The target is a DNA-binding response regulator from Winogradskyella, possibly a single domain of it.

Target sequence: MNSNNSQKQIVSLLQELKLKNERLNTTQLLILLEHIKYLCINKTAINLIISSVRSLANKELLNADKLTERESEIVLLIAEGLQNIEIASRLNLSRSTIETHRKNIRKKLQLKGNGSLFAFALVYSIQSYQIIGG

Starting minibinder sequence: NEEEEEEEIEFLEKFATEMEEAISEALENGGTRSTIHSVVKSRYQKYREKLYPSSISRKAIFDFILIIVAIVAAQ

This is the structural model for those sequences.
């Protein structure tokens, strides 16, 4: 089926909901996003969206219970745009140690594709500013 | 209160639009990841007081903006 027909069907459904003045709470939004998830070509983007909405519902940082304190420090520095050598210097670690931490973080978070760790880091850093006191 | 909810929705749309435009402009100008982080942080700080004074919707607004940022940054 071509993409133009799918777009028209999506727009029509959204317009019907708007006319009925239907509103979704956070739980209903999560249910919708989970059902759409397997339709999305960009899995990294939809998974970040779902995780962010779930964080809102639970009032928690993205995957906070999965990252160690050291891993969190590294993720925050990645968000700032620092290169591995700069991160290593900042934390007084070797460059190869940073590379190992990045690999472990990607595996722990099931992140795939170039740039996915930076996208996660950016979202993570903004949420940490909100919760930790900015 | 429906009037307060409508005002929050309008604020969300404005802030989300401004954030997306700022990130897009940085990317078009050849911005680095450090530039993108700086733009996101600067825009967040600009609206921080408005994002925090309201009740539950403040967190919803902030997390919606995080979603937009993540989508654009993943491009």
């Amino acid at each position: 089926m071509n993409s133009n027909n799918s777009q028209k069907q999506i727009v029509s459904l959204l317009q019907e909901l708007k006319l009925k003045n239907e509103r979704l709470n956070t739980t209903q939004l999560l249910i919708l996003l989970e059902h759409i998830k397997y339709l999305c070509i960009n899995k990294t983007a939809i998974n970040l969206i779902i995780s962010s909405v779930r964080s809102l519902a639970n009032k928690e940082l993205l995957n906070a219970d999965k990252l160690t304190e050291r891993e969190s420090e590294i993720v925050l520095l990645i968000a700032e745009g620092l290169q591995n050598i700069e991160i290593a210097s900042r934390l007084n670690l070797s460059r190869s140690t940073i590379e190992t931490h990045r690999k472990n973080i990607r595996k722990k978070l099931q992140l795939k594709g170039n740039g996915s760790l930076f996208a996660f880091a950016l979202v993570y850093s903004i949420q940490s500013y909100q919760i930790i006191g900015g | 209160n429906e009037e307060e909810e409508e005002e929050e929705i309008e604020f969300l749309e404005k802030f989300a639009t401004e954030m997306e435009e700022a990130i897009s402009e940085a990317l078009e100008n050849g911005g680095t990841r450090s530039t993108i982080h700086s733009v996101v942080k600067s825009r967040y700080q600009k609206y921080r007081e408005k994002l925090y004074p309201s009740s539950i919707s403040r967190k919803a607004i902030f997390d919606f903006i995080l979603i937009i940022v993540a989508i654009v940054a993943a491009q």

All structures and binding effects here are computed from modelled interfaces, not measured.

What do F62L and L66Y, in the binder's third helix, do to the starting design?

Prediction: The modelled interaction gets stronger, and this variant becomes the current lead. The start has no reliable placement on the target, whereas L62 now rests against target V123, I126 and Q127, and Y66 against target A119 and F120. This largely hydrophobic patch plausibly suits both side chains, though their contributions cannot be separated.

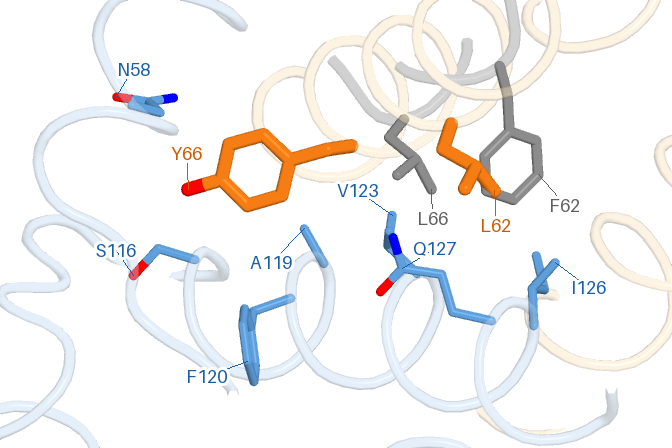
F62L and L66Y near target A119, F120, V123 and I126, with the old binder laid onto the new pose, old side chains gray, new ones orange and target residues blue. Only one of the repeated predictions is pictured each time, with dashes for its possible hydrogen bonds; only those that persist from model to model count as bonds in the text.

What happens with H37R in helix 2 and I71M in helix 3?

Prediction: Predicted binding is far weaker, so both changes are dropped. H37 lies against target A79, E80 and L122, while I71 has no consistent partner. The variant cannot be placed with confidence, perhaps because a long, charged arginine fits poorly in the histidine's site.

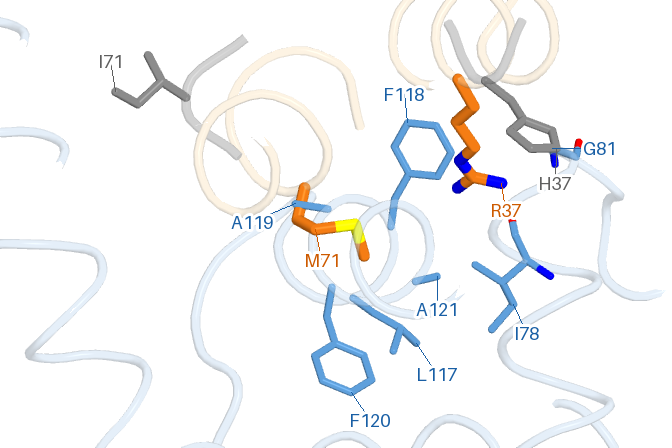
H37R and I71M laid onto the earlier pose, with target I78, G81 and L117 through A121.

How does I71M fare alongside E20H in helix 1 and A73L in helix 3?

Prediction: The trio is predicted to improve binding and is kept. L73 retains alanine's contact with target G115 and also reaches F118, a natural partner for leucine. M71 only grazes target L48, and position 20 has no stable contact before or after. Methionine's tolerance here points to H37R as the likelier cause of the previous setback.

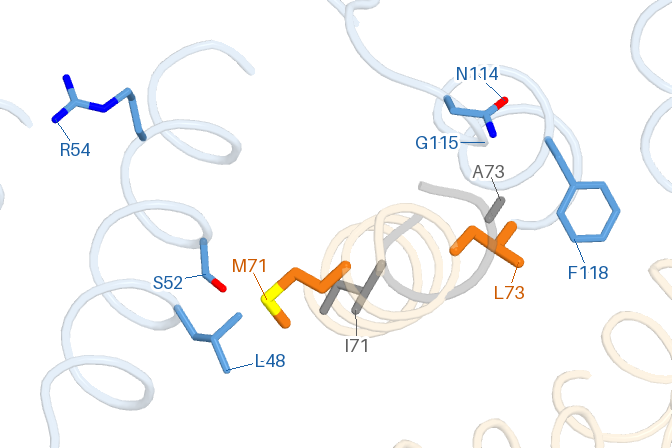
A73L and I71M with target L48, G115 and F118.

What about E13L alone, in helix 1?

Prediction: Predicted binding is stronger, and L13 joins the current lead. The glutamate has no lasting contact, but leucine settles against target I49. Pairing two hydrophobic side chains probably explains the gain.

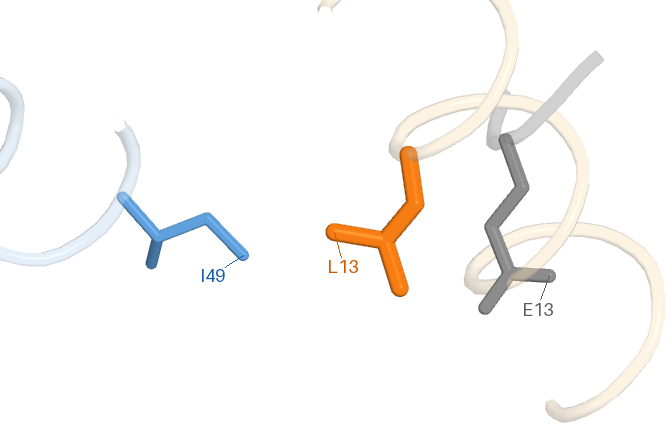
E13L beside target I49.

What follows from S34K in helix 2 with D63V in helix 3?

Prediction: The modelled interaction strengthens, and both changes carry forward. S34 merely brushes target E80 and G81, whereas the longer K34 lies along G81 and L82 and forms a salt bridge with E86. Binder position 63 loses its charge and trades target L61 for L56. The pose also shifts, bringing Y66 to target S52 and loosening V40 from target L122, so credit is hard to assign.

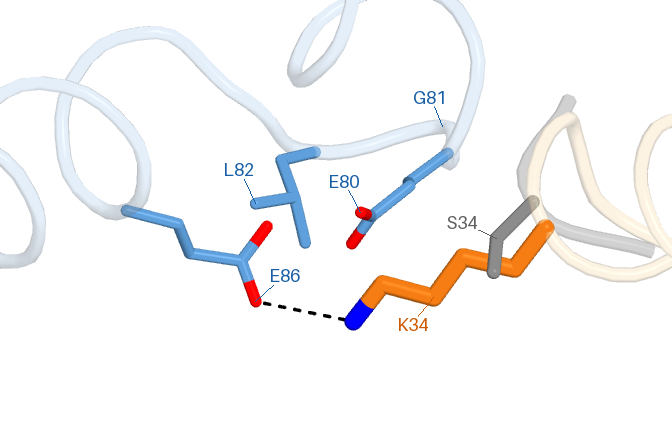
S34K with target E80, G81, L82 and E86, the old binder laid onto the new pose.

How does the binder respond to E5H and E10Q in helix 1, plus V40M in helix 2?

Prediction: These changes are predicted to impair binding and are set aside. H5 loses the glutamate's salt bridge with target R23, and position 10 has no steady partner either way. M40 engages target L122, V123 and I126 more fully than valine, but the pose moves. Y66 and L73 gain contacts, while K34 leaves target L82 and V69 leaves target F118 and L122. The losses may outweigh the new packing.

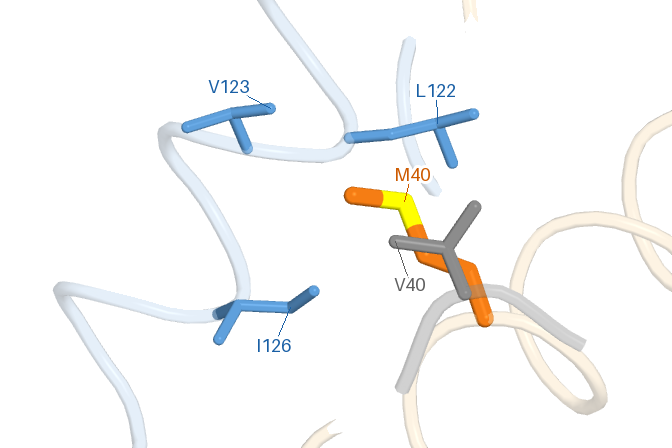
V40M against target L122, V123 and I126.

What is the effect of L62F, A70G and M71W, all in helix 3?

Prediction: Predicted binding is weaker, and the current lead stands. F62 meets the same target residues as leucine, and G70, like alanine, only skims target L48 and A119. The bulky W71 contacts target A45 in place of methionine's I49, and L73 loses target G115. Glycine may also destabilize the helix, but no single cause is isolated.

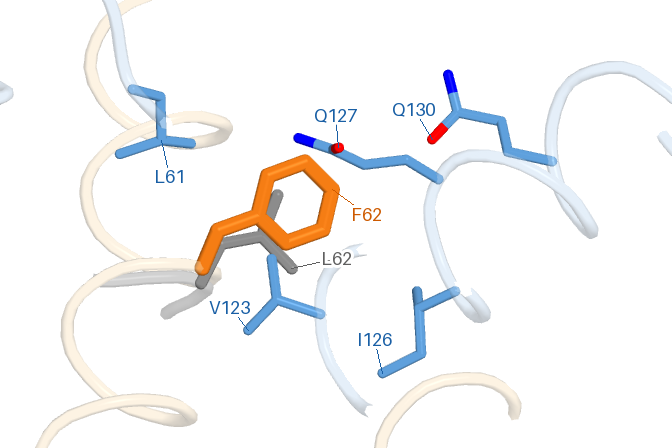
L62F with target V123, I126 and Q127.

What if helix 2 takes K34Y and K41Q?

Prediction: The modelled interaction gets weaker, so neither is kept. Q41 preserves lysine's hydrogen bond to target S125. Y34, however, gives up the salt bridge with target E86 and the packing on L82, leaving only glancing contact with E80 and G81. Losing a positive charge beside this acidic patch is the likelier explanation.

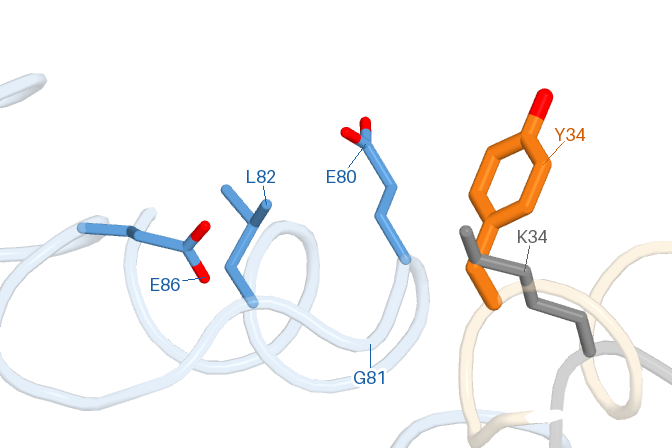
K34Y near target E80, G81, L82 and E86.

How about K41F in helix 2 with I67N in helix 3?

Prediction: This pair is predicted to improve binding and enters the current lead. F41 exchanges the hydrogen bond to target S125 for packing against S125 and I126. N67 makes the opposite trade, leaving target I49 and V53 to rest on S51 and hydrogen-bond with S55, which suits its amide. As the pose shifts, binder H20, A60 and I68 meet target T44, L56 and L48, respectively, while Y66 leaves target S52. Any of this could contribute.

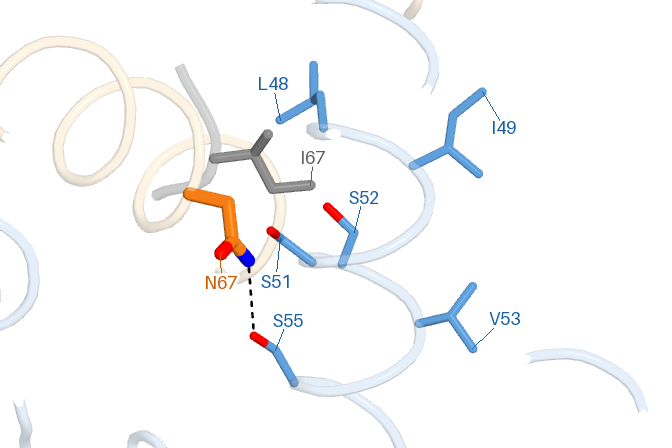
I67N with target I49, S51, V53 and S55.

What do F41W and R48Y do in helix 2?

Prediction: Predicted binding is about the same, and the changes are not adopted. The larger W41 adds target Y129 to phenylalanine's partners. Y48 loses arginine's faint contacts near the target's C-terminus, and A60 loses target L56. Extra aromatic surface brings no evident net benefit.

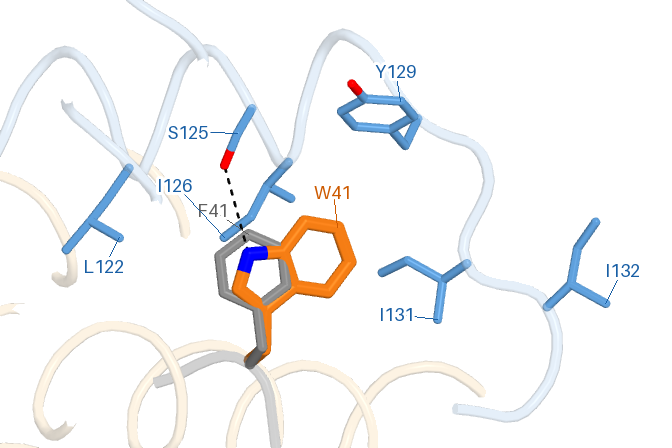
F41W with target S125, I126 and Y129.

What comes of I9F in helix 1, with A60T and A70L in helix 3?

Prediction: The modelled interaction gets stronger, making this variant the current lead. F9 reaches target I49, where isoleucine has no steady contact. L70 sits against target S116 and A119, whereas alanine only grazes A119. T60 holds target L56 more loosely than alanine does, so the larger hydrophobic side chains are the more plausible contributors.

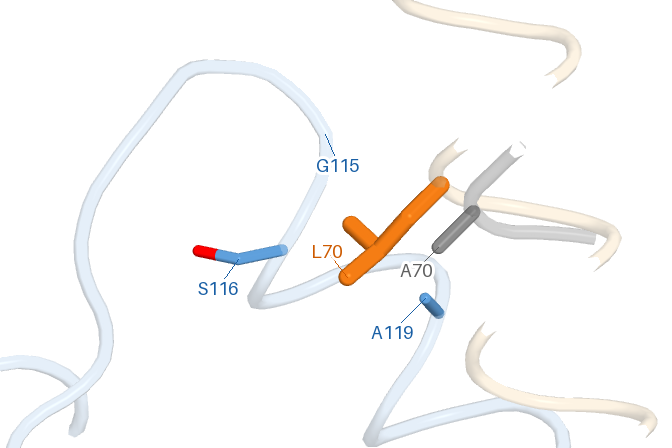
A70L with target G115, S116 and A119.

How do R58K and Y66W play out in helix 3?

Prediction: They are predicted to impair binding and are discarded. K58 finds target Q130, where arginine has no regular partner. W66 keeps tyrosine's contacts with target L61, L62, A119 and F120 and adds V123, while binder L13 loses target I49. The local contacts do not explain the decline, though the larger ring might disturb the fit elsewhere.

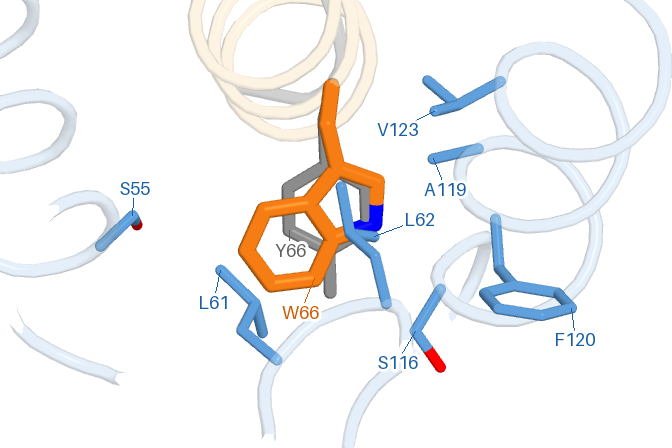
Y66W among target L61, L62, A119, F120 and V123.

What about F64M and Y66V in the same helix?

Prediction: Predicted binding is much weaker, and the current lead is retained. M64 only brushes target S52, on which phenylalanine rests. V66 touches target A119 and V123 but loses L61, L62 and F120. Binder K59 and V63 pick up target L62, yet apparently cannot compensate. Valine is probably too small for the space tyrosine fills.

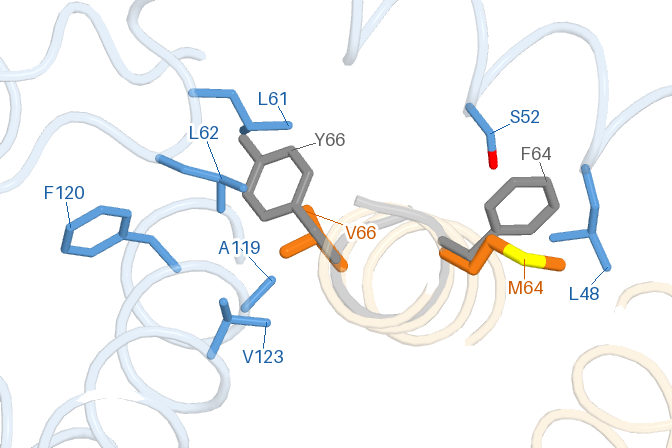
F64M and Y66V with target S52, L61, L62, A119, F120 and V123.

What happens when R33Y in helix 2 accompanies F64V in helix 3?

Prediction: The modelled interaction is essentially unchanged, so neither carries forward. Y33 removes a positive charge near target R102, keeps F118 and adds G81. V64 makes only light contact with target L48 and S52. The effects may cancel, or both positions may be tolerant, which would implicate Y66V in the previous loss.

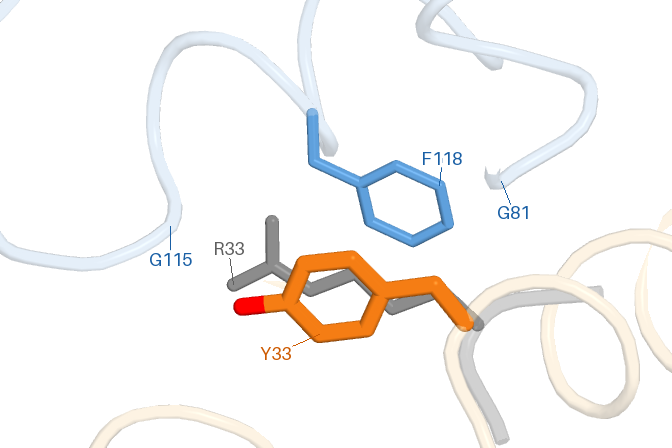
R33Y with target G81, G115 and F118.

What does Y44L alone do in helix 2?

Prediction: Predicted binding stays roughly level, and Y44 remains. Leucine keeps target I126 and adds I131 and I132, while binder F41, Y52 and I61 gain target Y129, G133 and I132, respectively. Contacts with this C-terminal stretch seem to add little.

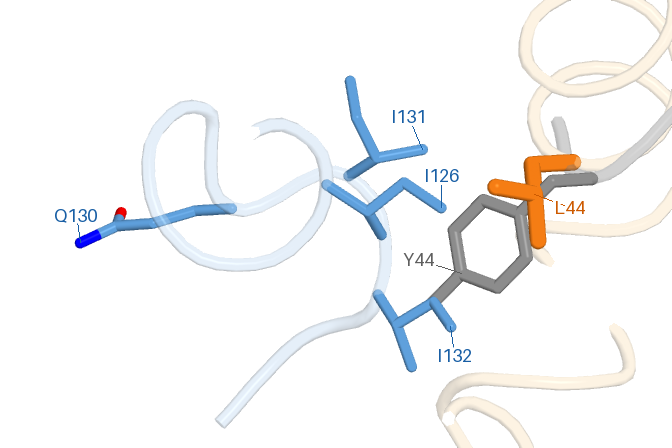
Y44L with target I126, I131 and I132.

How does the binder fare with F41N in helix 2 and L70I in helix 3?

Prediction: The pair is predicted to leave binding about the same and is not kept. N41 loses target S125 and only skims I126. I70 preserves leucine's contacts with target S116 and A119, and M71 gains target T44. A ring at binder position 41 therefore looks dispensable, at least in this combination.

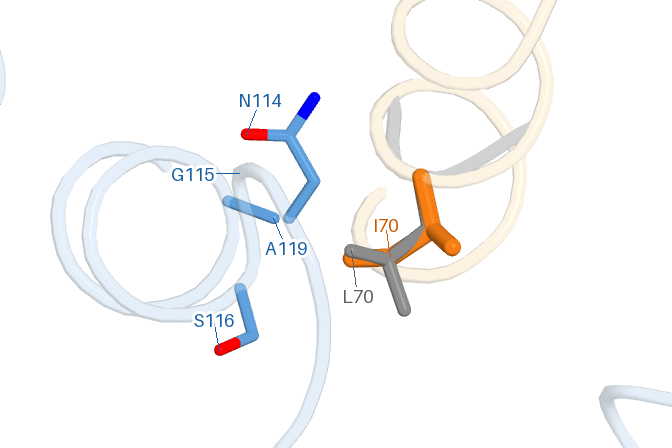
L70I with target G115, S116 and A119.

Which design is best overall?

Prediction: The variant that adds I9F, A60T and A70L to the earlier retained changes comes out best. Its predicted binding is far stronger than the start's, and its interface is modelled with confidence.

Final sequence: NEEEEEEEFEFLLKFATEMHEAISEALENGGTRKTIHSVVFSRYQKYREKLYPSSISRKTILVFIYNIVLMVLAQ

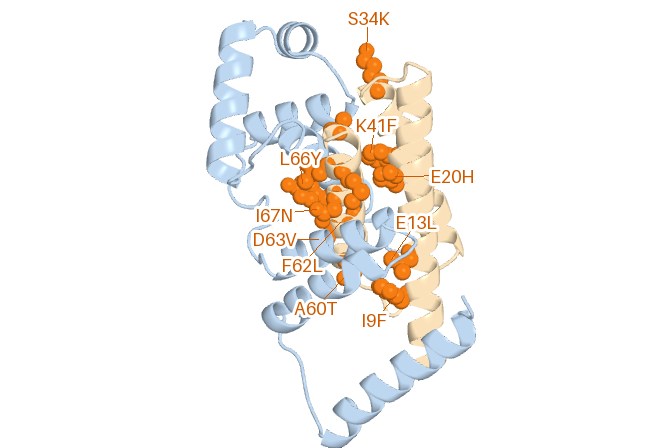
The final complex, with the target pale blue, the binder pale orange and side chains that differ from the start as orange spheres.

What does this target want from a binder?

Prediction: The predictions favor a largely hydrophobic third helix against the target's G115 to Q127 stretch. It carries leucine at 62, valine at 69, leucine or isoleucine at 70, leucine at 73 and tyrosine at 66, which also reaches target L61 and L62. Hydrophobic F9 and L13 cover target I49, and V63 meets target L56. Polar side chains are favored where they have partners: K34 with target E86, H37 with the backbone of target A79, and N67 with target S55. Binder positions 41 and 44 appear more permissive.

The predictions argue most strongly against arginine at 37 and valine at 66, and also against tyrosine at 34, tryptophan at 66 and glycine at 70, although each is tested only alongside other changes. Added bulk or extra contact with the target's C-terminus does not by itself promise stronger predicted binding.